Scientist: The target is the 2-isopropylmalate synthase LeuA allosteric (dimerisation) domain-containing protein from the Parcubacteria group.

Its sequence: MKPESTVTLINRLVQEAEQRVQVFTAAAERETFGYAYNDAQASLVLLIARVLDDKKLPFELKGYHVSMRGDLGTDTCEASVKVIVRGAQYHKVSDGSGPVCALDAALRLALHESFPQLVKVNLADYSVRLVGEKAGADSKTIVSIEFSDGKDTWKVAGVSKNLVKASLLALIDGYEYALLPVMSKA

The starting minibinder: SLPPDLKAKVENSNFKVDSEEIIKFLDEHFEIMKREGKSFADFAKLGQAFVDLLKEQEEKAKANQ

Predicted starting complex, target first:
């Protein structure tokens, strides 16, 4: 067999270089939006996986709803989550002590049938801060979450002007990363 | 250079992305970013300049076919 032509070789190098540009551009746009990937490497892995593959990760969020009712004496929170797993839709509802807790519980319920291994996954840390040092009251927030499964830990982030949405985005990344094949390796 | 055929390493299931290779790629770039003070935006600009150069070489090679 003859080696590939100079034109064919250069074209392959162009396509490889364009993929690198796509990855770096996507990451740069996310950092401009407010992400700090040096402290959320699992979220960056997921961003790159999404850029390199049009296909869905283990699941896709289709929608969510959160309600909170109460007064200064009591609060109740309820959340529903709709996800797609391998073409099947799951729509679950759960209560929680707060909106993020309710969303997490609903998300776990929606993923449980497909991914029972997630019962071992826990949130080890949760933090929220405003994006940027000169941000005003209508600023985006970054939610940072550290997950653990007893063997490994991984850090994710979500950014939005809506704190509840930022938290959900981080939760989604946490569970998506847990389900990647590399997470099962020691 | 990028591992050839990255798309072929991503399978059709929900978790067939080869995250180990992605992590190694990122670890290498984070070390360079920290050492040299470069951002993802800096790498995107440098990468685009390289793409432009390669495309120029591709056009020259086509003209010599």
């Amino acid at each position: 067999m003859k080696p590939e032509s100079t034109v064919t070789l250069i074209n392959r190098l162009v396509q490889e270089a364009e993929q690198r540009v796509q990855v770096f551009t996507a990451a740069a746009e996310r950092e401009t939006f407010g992400y700090a990937y040096n402290d959320a490497q699992a979220s960056l892995v997921l961003l790159i996986a999404r850029v390199l593959d049009d296909k869905k990760l283990p699941f896709e969020l289709k929608g969510y709803h959160v309600s909170m009712r109460g007064d200064l004496g009591t609060d109740t929170c309820e959340a529903s989550v709709k996800v797609i797993v391998r073409g099947a839709q799951y729509h679950k509802v759960s209560d929680g002590s707060g909106p993020v807790c309710a969303l997490d519980a609903a998300l776990r319920l929606a993923l449980h049938e497909s991914f029972p291994q997630l019962v071992k996954v826990n949130l080890a840390d949760y933090s929220v801060r405003l994006v940027g040092e000169k941000a005003g009251a209508d600023s985006k927030t970054i939610v940072s979450i550290e997950f653990s499964d007893g063997k490994d830990t991984w850090k994710v982030a979500g950014v939005s002007k809506n704190l509840v949405k930022a938290s959900l985005l981080a939760l989604i990344d946490g569970y998506e990363y847990a389900l990647l094949p590399v997470m099962s390796k020691a | 250079s990028l591992p050839p055929d990255l798309k072929a390493k991503v399978e059709n299931s929900n978790f067939k992305v080869d995250s180990e290779e992605i992590i190694k790629f990122l670890d290498e770039h984070f070390e360079i970013m920290k050492r040299e003070g470069k951002s993802f935006a800096d790498f995107a600009k440098l990468g685009q300049a390289f793409v432009d150069l390669l495309k120029e070489q591709e056009e020259k090679a086509k003209a010599n076919q």

All structures and binding outcomes here are computed predictions, not measurements.

With Lys7Arg/Phe30Tyr, would the binder hold the target more firmly?

Colleague: No, it is predicted to hold less firmly. Binder Phe30, in helix 2, rests against target Tyr37, Asn38, Gln41 and Leu44, whereas tyrosine keeps only Asn38. Its hydroxyl may be awkward to bury there. Position 7 makes no lasting contact either way, which points toward Phe30Tyr without isolating it. The starting design remains the parent.

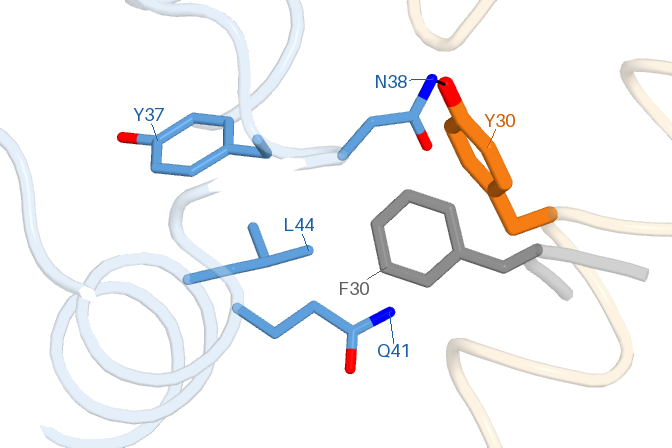
Phe30Tyr, with the old side chain gray, the new one orange, and target Tyr37, Asn38, Gln41 and Leu44 blue. Only one of the repeated predictions is pictured each time, with dashes for its possible hydrogen bonds; the description keeps to bonds found in a majority of the models.

Scientist: If we swap in Lys7Ile/Asp27Asn, does the binder hold on any differently?

Colleague: Not really; predicted binding is about the same. Binder position 7 again has no stable partner, and Asp27 only grazes target Gln41, so asparagine has little to lose. Neither swap is kept.

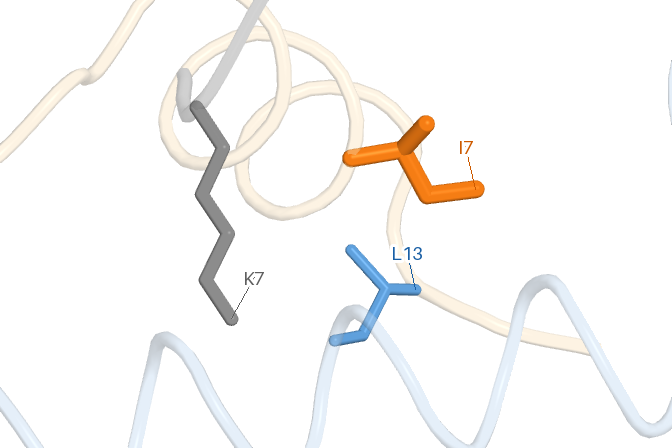
Lys7Ile with target Leu13, the parent overlaid on the new pose.

Scientist: If the binder carried Phe43Trp/Val51Arg, would binding get stronger?

Colleague: No, it is predicted to weaken sharply. In the parent's helix 3, Phe43 meets target Phe24, and Val51 lies against target Ala17 and Glu18. The mutant cannot be placed reliably. A larger ring or a long charged side chain could crowd this face, but either swap might be responsible.

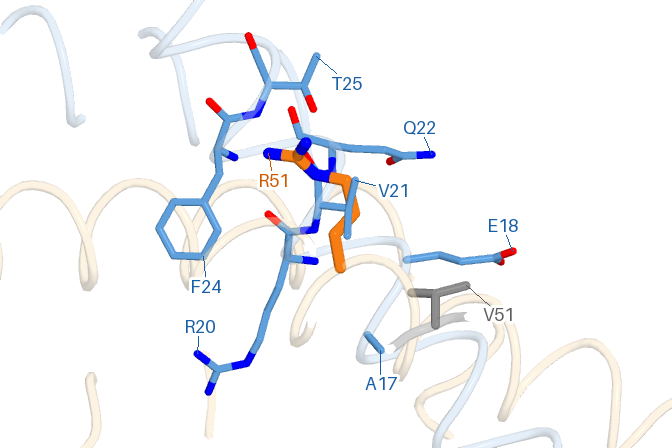
Val51Arg overlaid on the parent's pose, with target residues including Ala17, Glu18 and Val21.

Scientist: Does the Phe15Leu/Asp18Glu mutant outperform the parent?

Colleague: No, they are predicted to perform alike. Neither original helix 2 residue has a settled contact. Binder Leu15 reaches target Ala49 and Leu180, while Glu18 stays unengaged. The added hydrophobic contact brings no evident gain, so the parent stays.

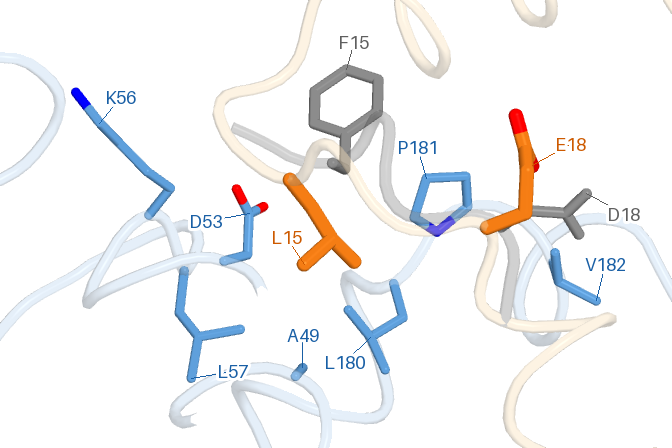
Phe15Leu/Asp18Glu with target residues including Ala49 and Leu180, the parent overlaid on the new pose.

Scientist: Does Phe43Ile compromise binding?

Colleague: Yes, predicted binding is weaker. Binder Ile43 still touches target Phe24, as phenylalanine does, but the binder shifts. Isoleucine is shorter and branches close to the backbone, so it may fit against that ring less comfortably.

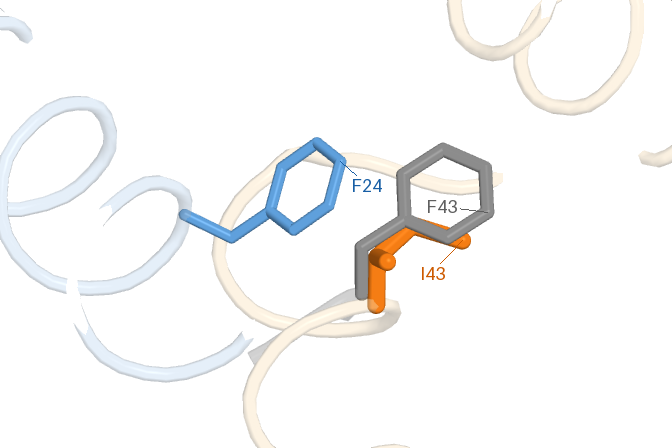
Phe43Ile beside target Phe24.

Scientist: Would Phe40Ile give a firmer hold?

Colleague: No, the predicted hold is far weaker. Binder Phe40, in helix 3, nestles among target Phe24, Ala27, Ala28, Glu31 and Leu44. With isoleucine, no dependable bound arrangement emerges. Since this is a lone swap, it suggests that the broad, flat ring is an anchor that a smaller branched side chain cannot replace.

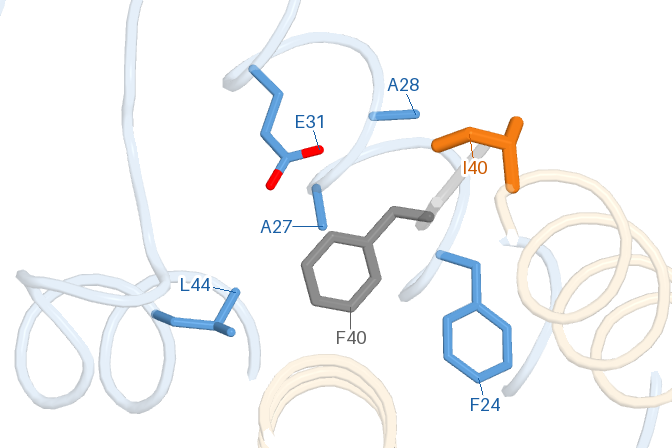
Phe40Ile overlaid on the parent's pose, with target Phe24, Ala27, Ala28, Glu31 and Leu44.

Scientist: Does swapping in Asn14Glu/Lys55Gly change the binder's hold?

Colleague: Yes, it loses much of its predicted hold, and its placement becomes uncertain. The parent's Asn14 is a loop residue with no regular partner, but Lys55 lies against target Val14 and forms a salt bridge with target Glu18. Glycine removes that side chain and may loosen helix 3, although the new charge at position 14 could also matter.

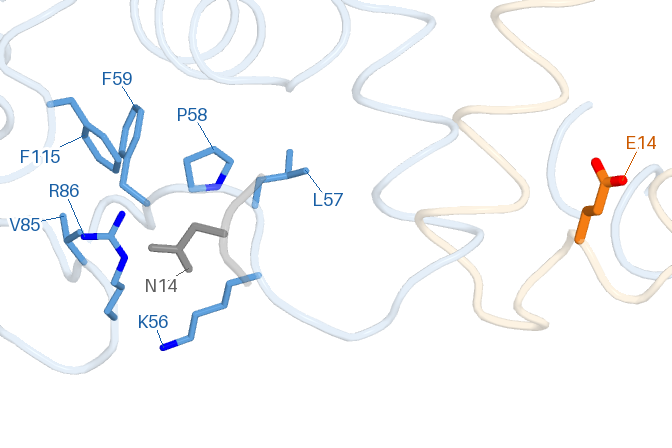
Asn14Glu overlaid on the parent's pose, with target residues including Lys56, Leu57 and Pro58.

Scientist: If the binder carried Phe43Met, would binding strengthen?

Colleague: Yes, it is predicted to strengthen, and this mutant becomes the parent. Binder Met43 keeps the contact with target Phe24 while the pose adjusts. Binder Phe15 now meets target Leu180, and target Arg20 gains a salt bridge from binder Glu28 and contact with binder His29. Binder Leu26 and Phe30 let go of target Leu44 and Gln41, respectively. Flexible, unbranched methionine may adapt to the target's ring better than phenylalanine or isoleucine does.

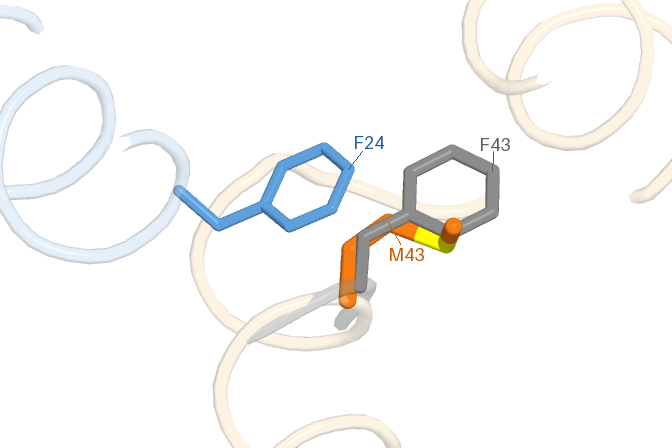
Phe43Met beside target Phe24.

Scientist: Does adding Ile23Met outperform this new parent?

Colleague: No, the two are alike in predicted binding. Binder Ile23, in helix 2, has no persistent contact, while methionine reaches target Val45. But the binder moves, separating its Val10 from target Val45 and its Phe15 from target Ala49 and Leu180. Gain and loss may cancel, and the swap is dropped.

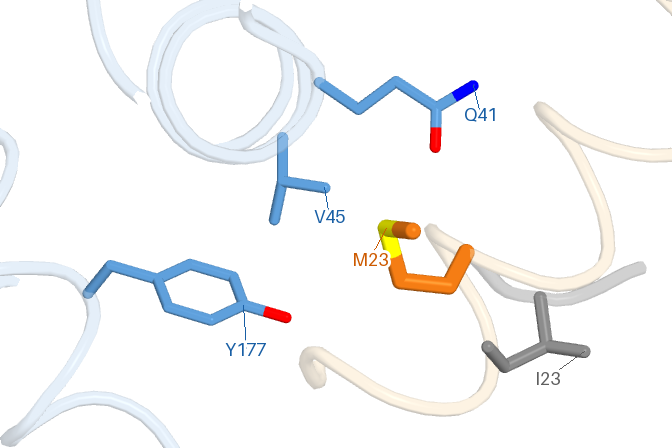
Ile23Met with target Gln41, Val45 and Tyr177.

Scientist: Does Glu28Ile compromise binding?

Colleague: No, it is predicted to match the parent, which stays. Binder Glu28 loses its salt bridge to target Arg20, and isoleucine finds no replacement. That bridge seems to contribute little, as often happens when water competes for charged groups.

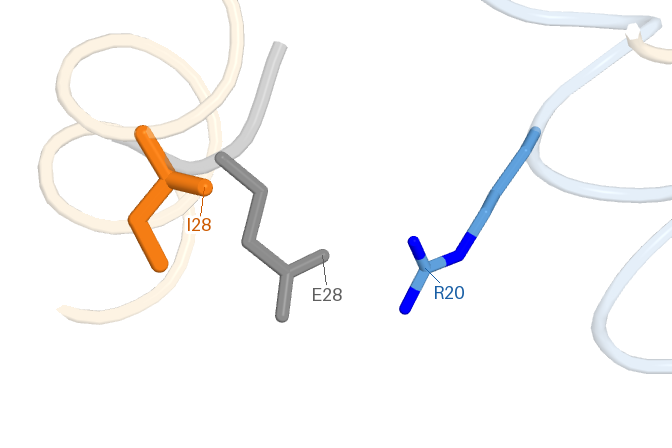
Glu28Ile with target Arg20.

Scientist: With Ala44Val, would the binder grip more firmly?

Colleague: No, the modelled grip is about as firm as before. Binder Ala44, in helix 3, touches target Phe24, and valine extends to Thr25 as well. Meanwhile binder Glu28 and His29 lose target Arg20. A little extra bulk seems tolerated, but it is not carried forward.

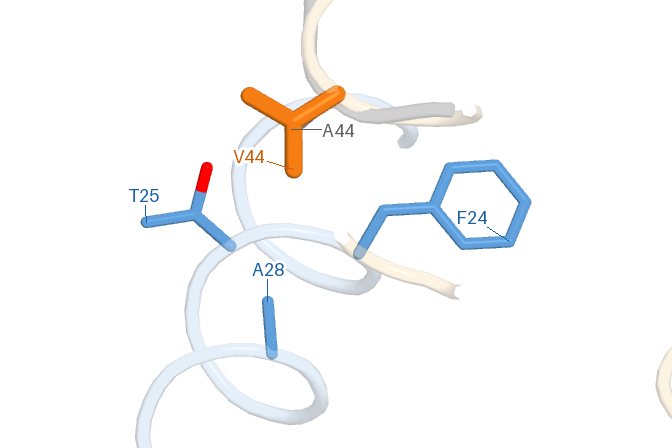
Ala44Val with target Phe24, Thr25 and Ala28.

Scientist: If we swap in Ala44Met/Lys62Trp, does the hold change?

Colleague: Yes, the predicted hold falls steeply, with no trustworthy pose to inspect. In the parent, Ala44 faces target Phe24, and Lys62, late in helix 3, leans on target Val7. Methionine may overfill a space that accepts alanine or valine, or tryptophan may disturb the far end. This pair cannot tell us which.

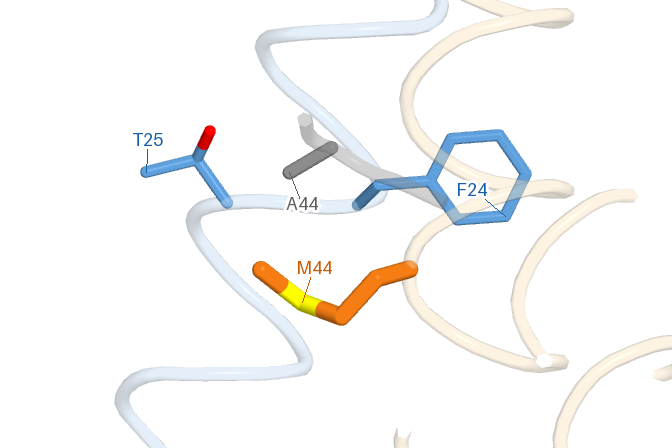
Ala44Met overlaid on the parent's pose, with target Phe24 and Thr25.

Scientist: Would binding get stronger with Lys9Asn/Asn12Met?

Colleague: No, it is expected to stay about the same. In the parent's helix 1, Lys9 lies against target Trp154 and Tyr177, and Asn12 has a backbone hydrogen bond with target Ser184. Both replacements disengage. As the pose moves, binder Leu6 and Val10 leave target Val45, while binder Leu26 picks up target Leu44 and Val45, perhaps compensating. The parent is unchanged.

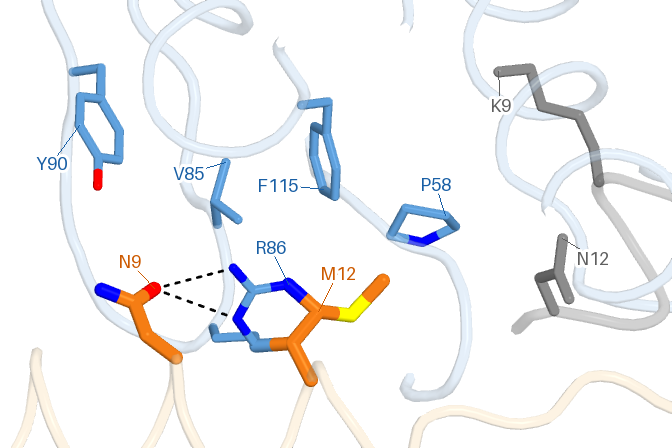
Lys9Asn/Asn12Met with target residues including Pro58, Val85 and Arg86, the parent overlaid on the new pose.

Scientist: Does the Leu6Pro mutant bind better than the parent?

Colleague: No, their computed binding is similar, so leucine stays. Binder Leu6 touches target Gln41, Val45 and Tyr177, with a backbone hydrogen bond to the last. Proline gives all that up, and the binder resettles, bringing its Leu26 onto target Leu44. Proline also tends to disrupt helices, so its tolerance suggests these helix 1 contacts are dispensable.

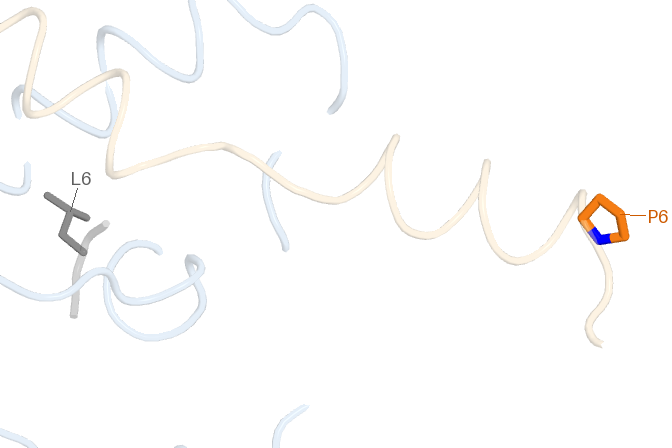
Leu6Pro, the parent overlaid on the new pose, with no target residue near enough to draw.

Scientist: Does Phe25Val/His29Ala compromise binding?

Colleague: No, it is a large predicted improvement, and this mutant becomes the parent. In binder helix 2, Phe25 contacts target Arg20, Val23, Phe24 and Ile48, and His29 contacts target Arg20 and Phe24. Neither smaller replacement engages the target. Instead the binder repositions: its Phe15 gains target Ile10 and Leu13, its Lys16 gains target Leu9, and helix 1 gives up contacts with target Val45 and Tyr177. Removing bulk may let helix 2 settle along a more suitable surface, though neither swap can take the credit alone.

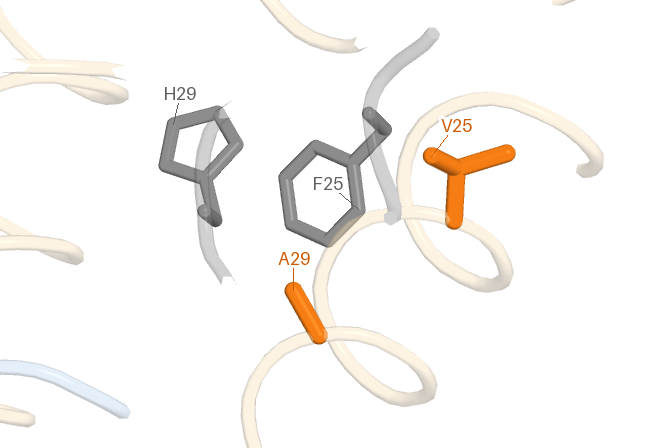
Phe25Val/His29Ala, the earlier binder overlaid on the new pose, with no target residue near enough to draw.

Scientist: Would adding Ser19Glu/Phe40Pro make the hold firmer?

Colleague: No, it is predicted to be far less firm. Binder Ser19, in helix 2, sits against target Leu13, while glutamate turns to target Arg12 and forms a salt bridge. Binder Pro40 retains target Ala27, Ala28 and Glu31 but loses Phe24, Tyr37 and Leu44. Losing the ring plausibly hurts, as with Phe40Ile, though Ser19Glu may share the blame.

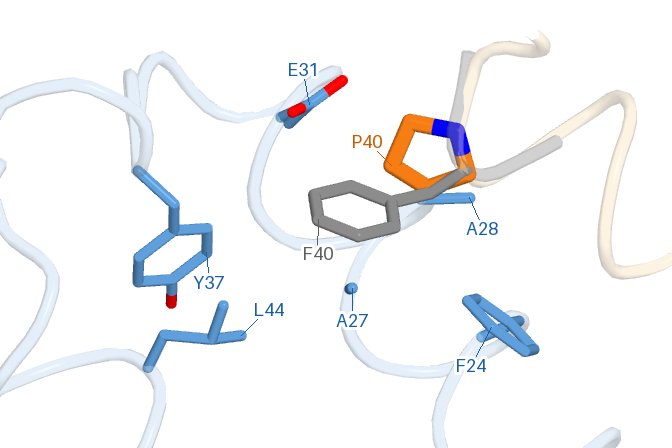
Phe40Pro with target Phe24, Ala27, Ala28, Glu31, Tyr37 and Leu44.

Scientist: If we swap in Ser19Glu/Met43Ala, does the binder hold on differently?

Colleague: Yes, its predicted hold is much weaker. Binder Glu19 again trades target Leu13 for Arg12, now without the salt bridge. Binder Ala43 still touches target Phe24 but probably covers less of it than methionine. Both Ser19Glu mutants also separate binder Lys16 from target Leu9, which makes glutamate suspect, although it never appears alone.

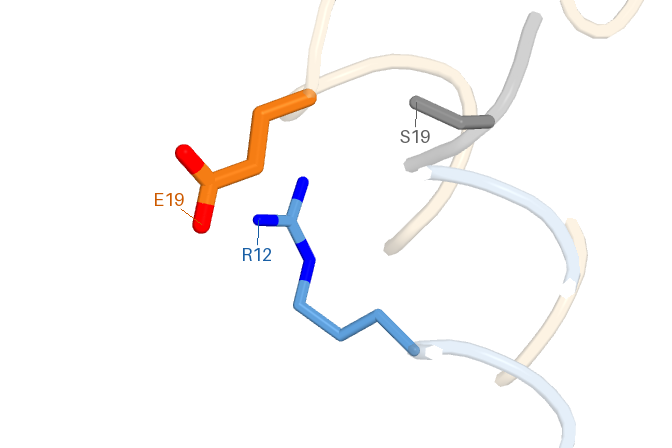
Ser19Glu with target Arg12, the parent overlaid on the new pose.

Scientist: Which design comes out best overall?

Colleague: The one carrying Phe25Val/His29Ala/Phe43Met. It is predicted to bind far better than the start, with a confidently modelled interface.

Its sequence: SLPPDLKAKVENSNFKVDSEEIIKVLDEAFEIMKREGKSFADMAKLGQAFVDLLKEQEEKAKANQ

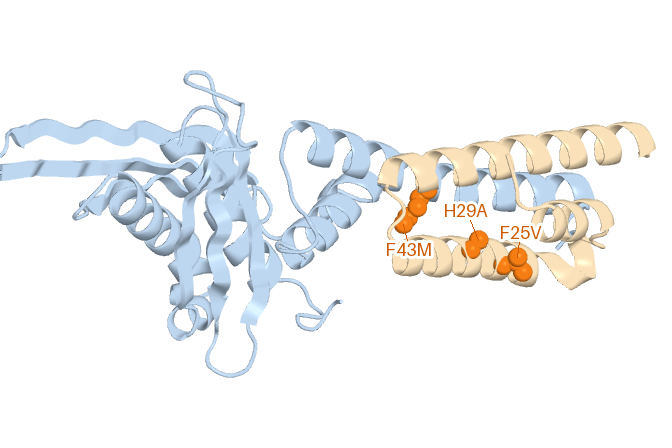
The whole final complex, with the target pale blue, the binder pale orange and the side chains changed by Phe25Val/His29Ala/Phe43Met as orange spheres.

Scientist: So what does this target want from a binder?

Colleague: The predictions favor two binder helices lying along the target's helical surface from Thr6 to Glu31. Target Phe24 is the focus, surrounded by binder Phe30, Phe40, Met43 and Ala44. Single swaps give the clearest guidance there: an aromatic ring at 40, flexible methionine at 43, and room for alanine or valine at 44.

Further along, the model puts target Leu13 against binder Phe15, Ser19, Ile22, Ile23 and Leu54, and target Ala17 against binder Leu26 and Val51, suggesting a mostly hydrophobic face. Polar partners accompany it: binder Asp27 and Lys55 form salt bridges with target Arg20 and Glu18, respectively, and binder Glu58 hydrogen-bonds to target Asn11.

The predictions also favor small side chains at binder positions 25 and 29, taken together, and disfavor isoleucine at 40 or 43. Paired swaps warn, less certainly, against glutamate at 19, proline at 40, alanine or tryptophan at 43, bulky replacements at 44, 51 or 62, and glycine at 55, as well as tyrosine at 30 in the starting pose. Avoid judging a swap by added contacts alone: new ones often leave predicted binding unchanged, while the largest gain comes with trimming side chains that already touch the target.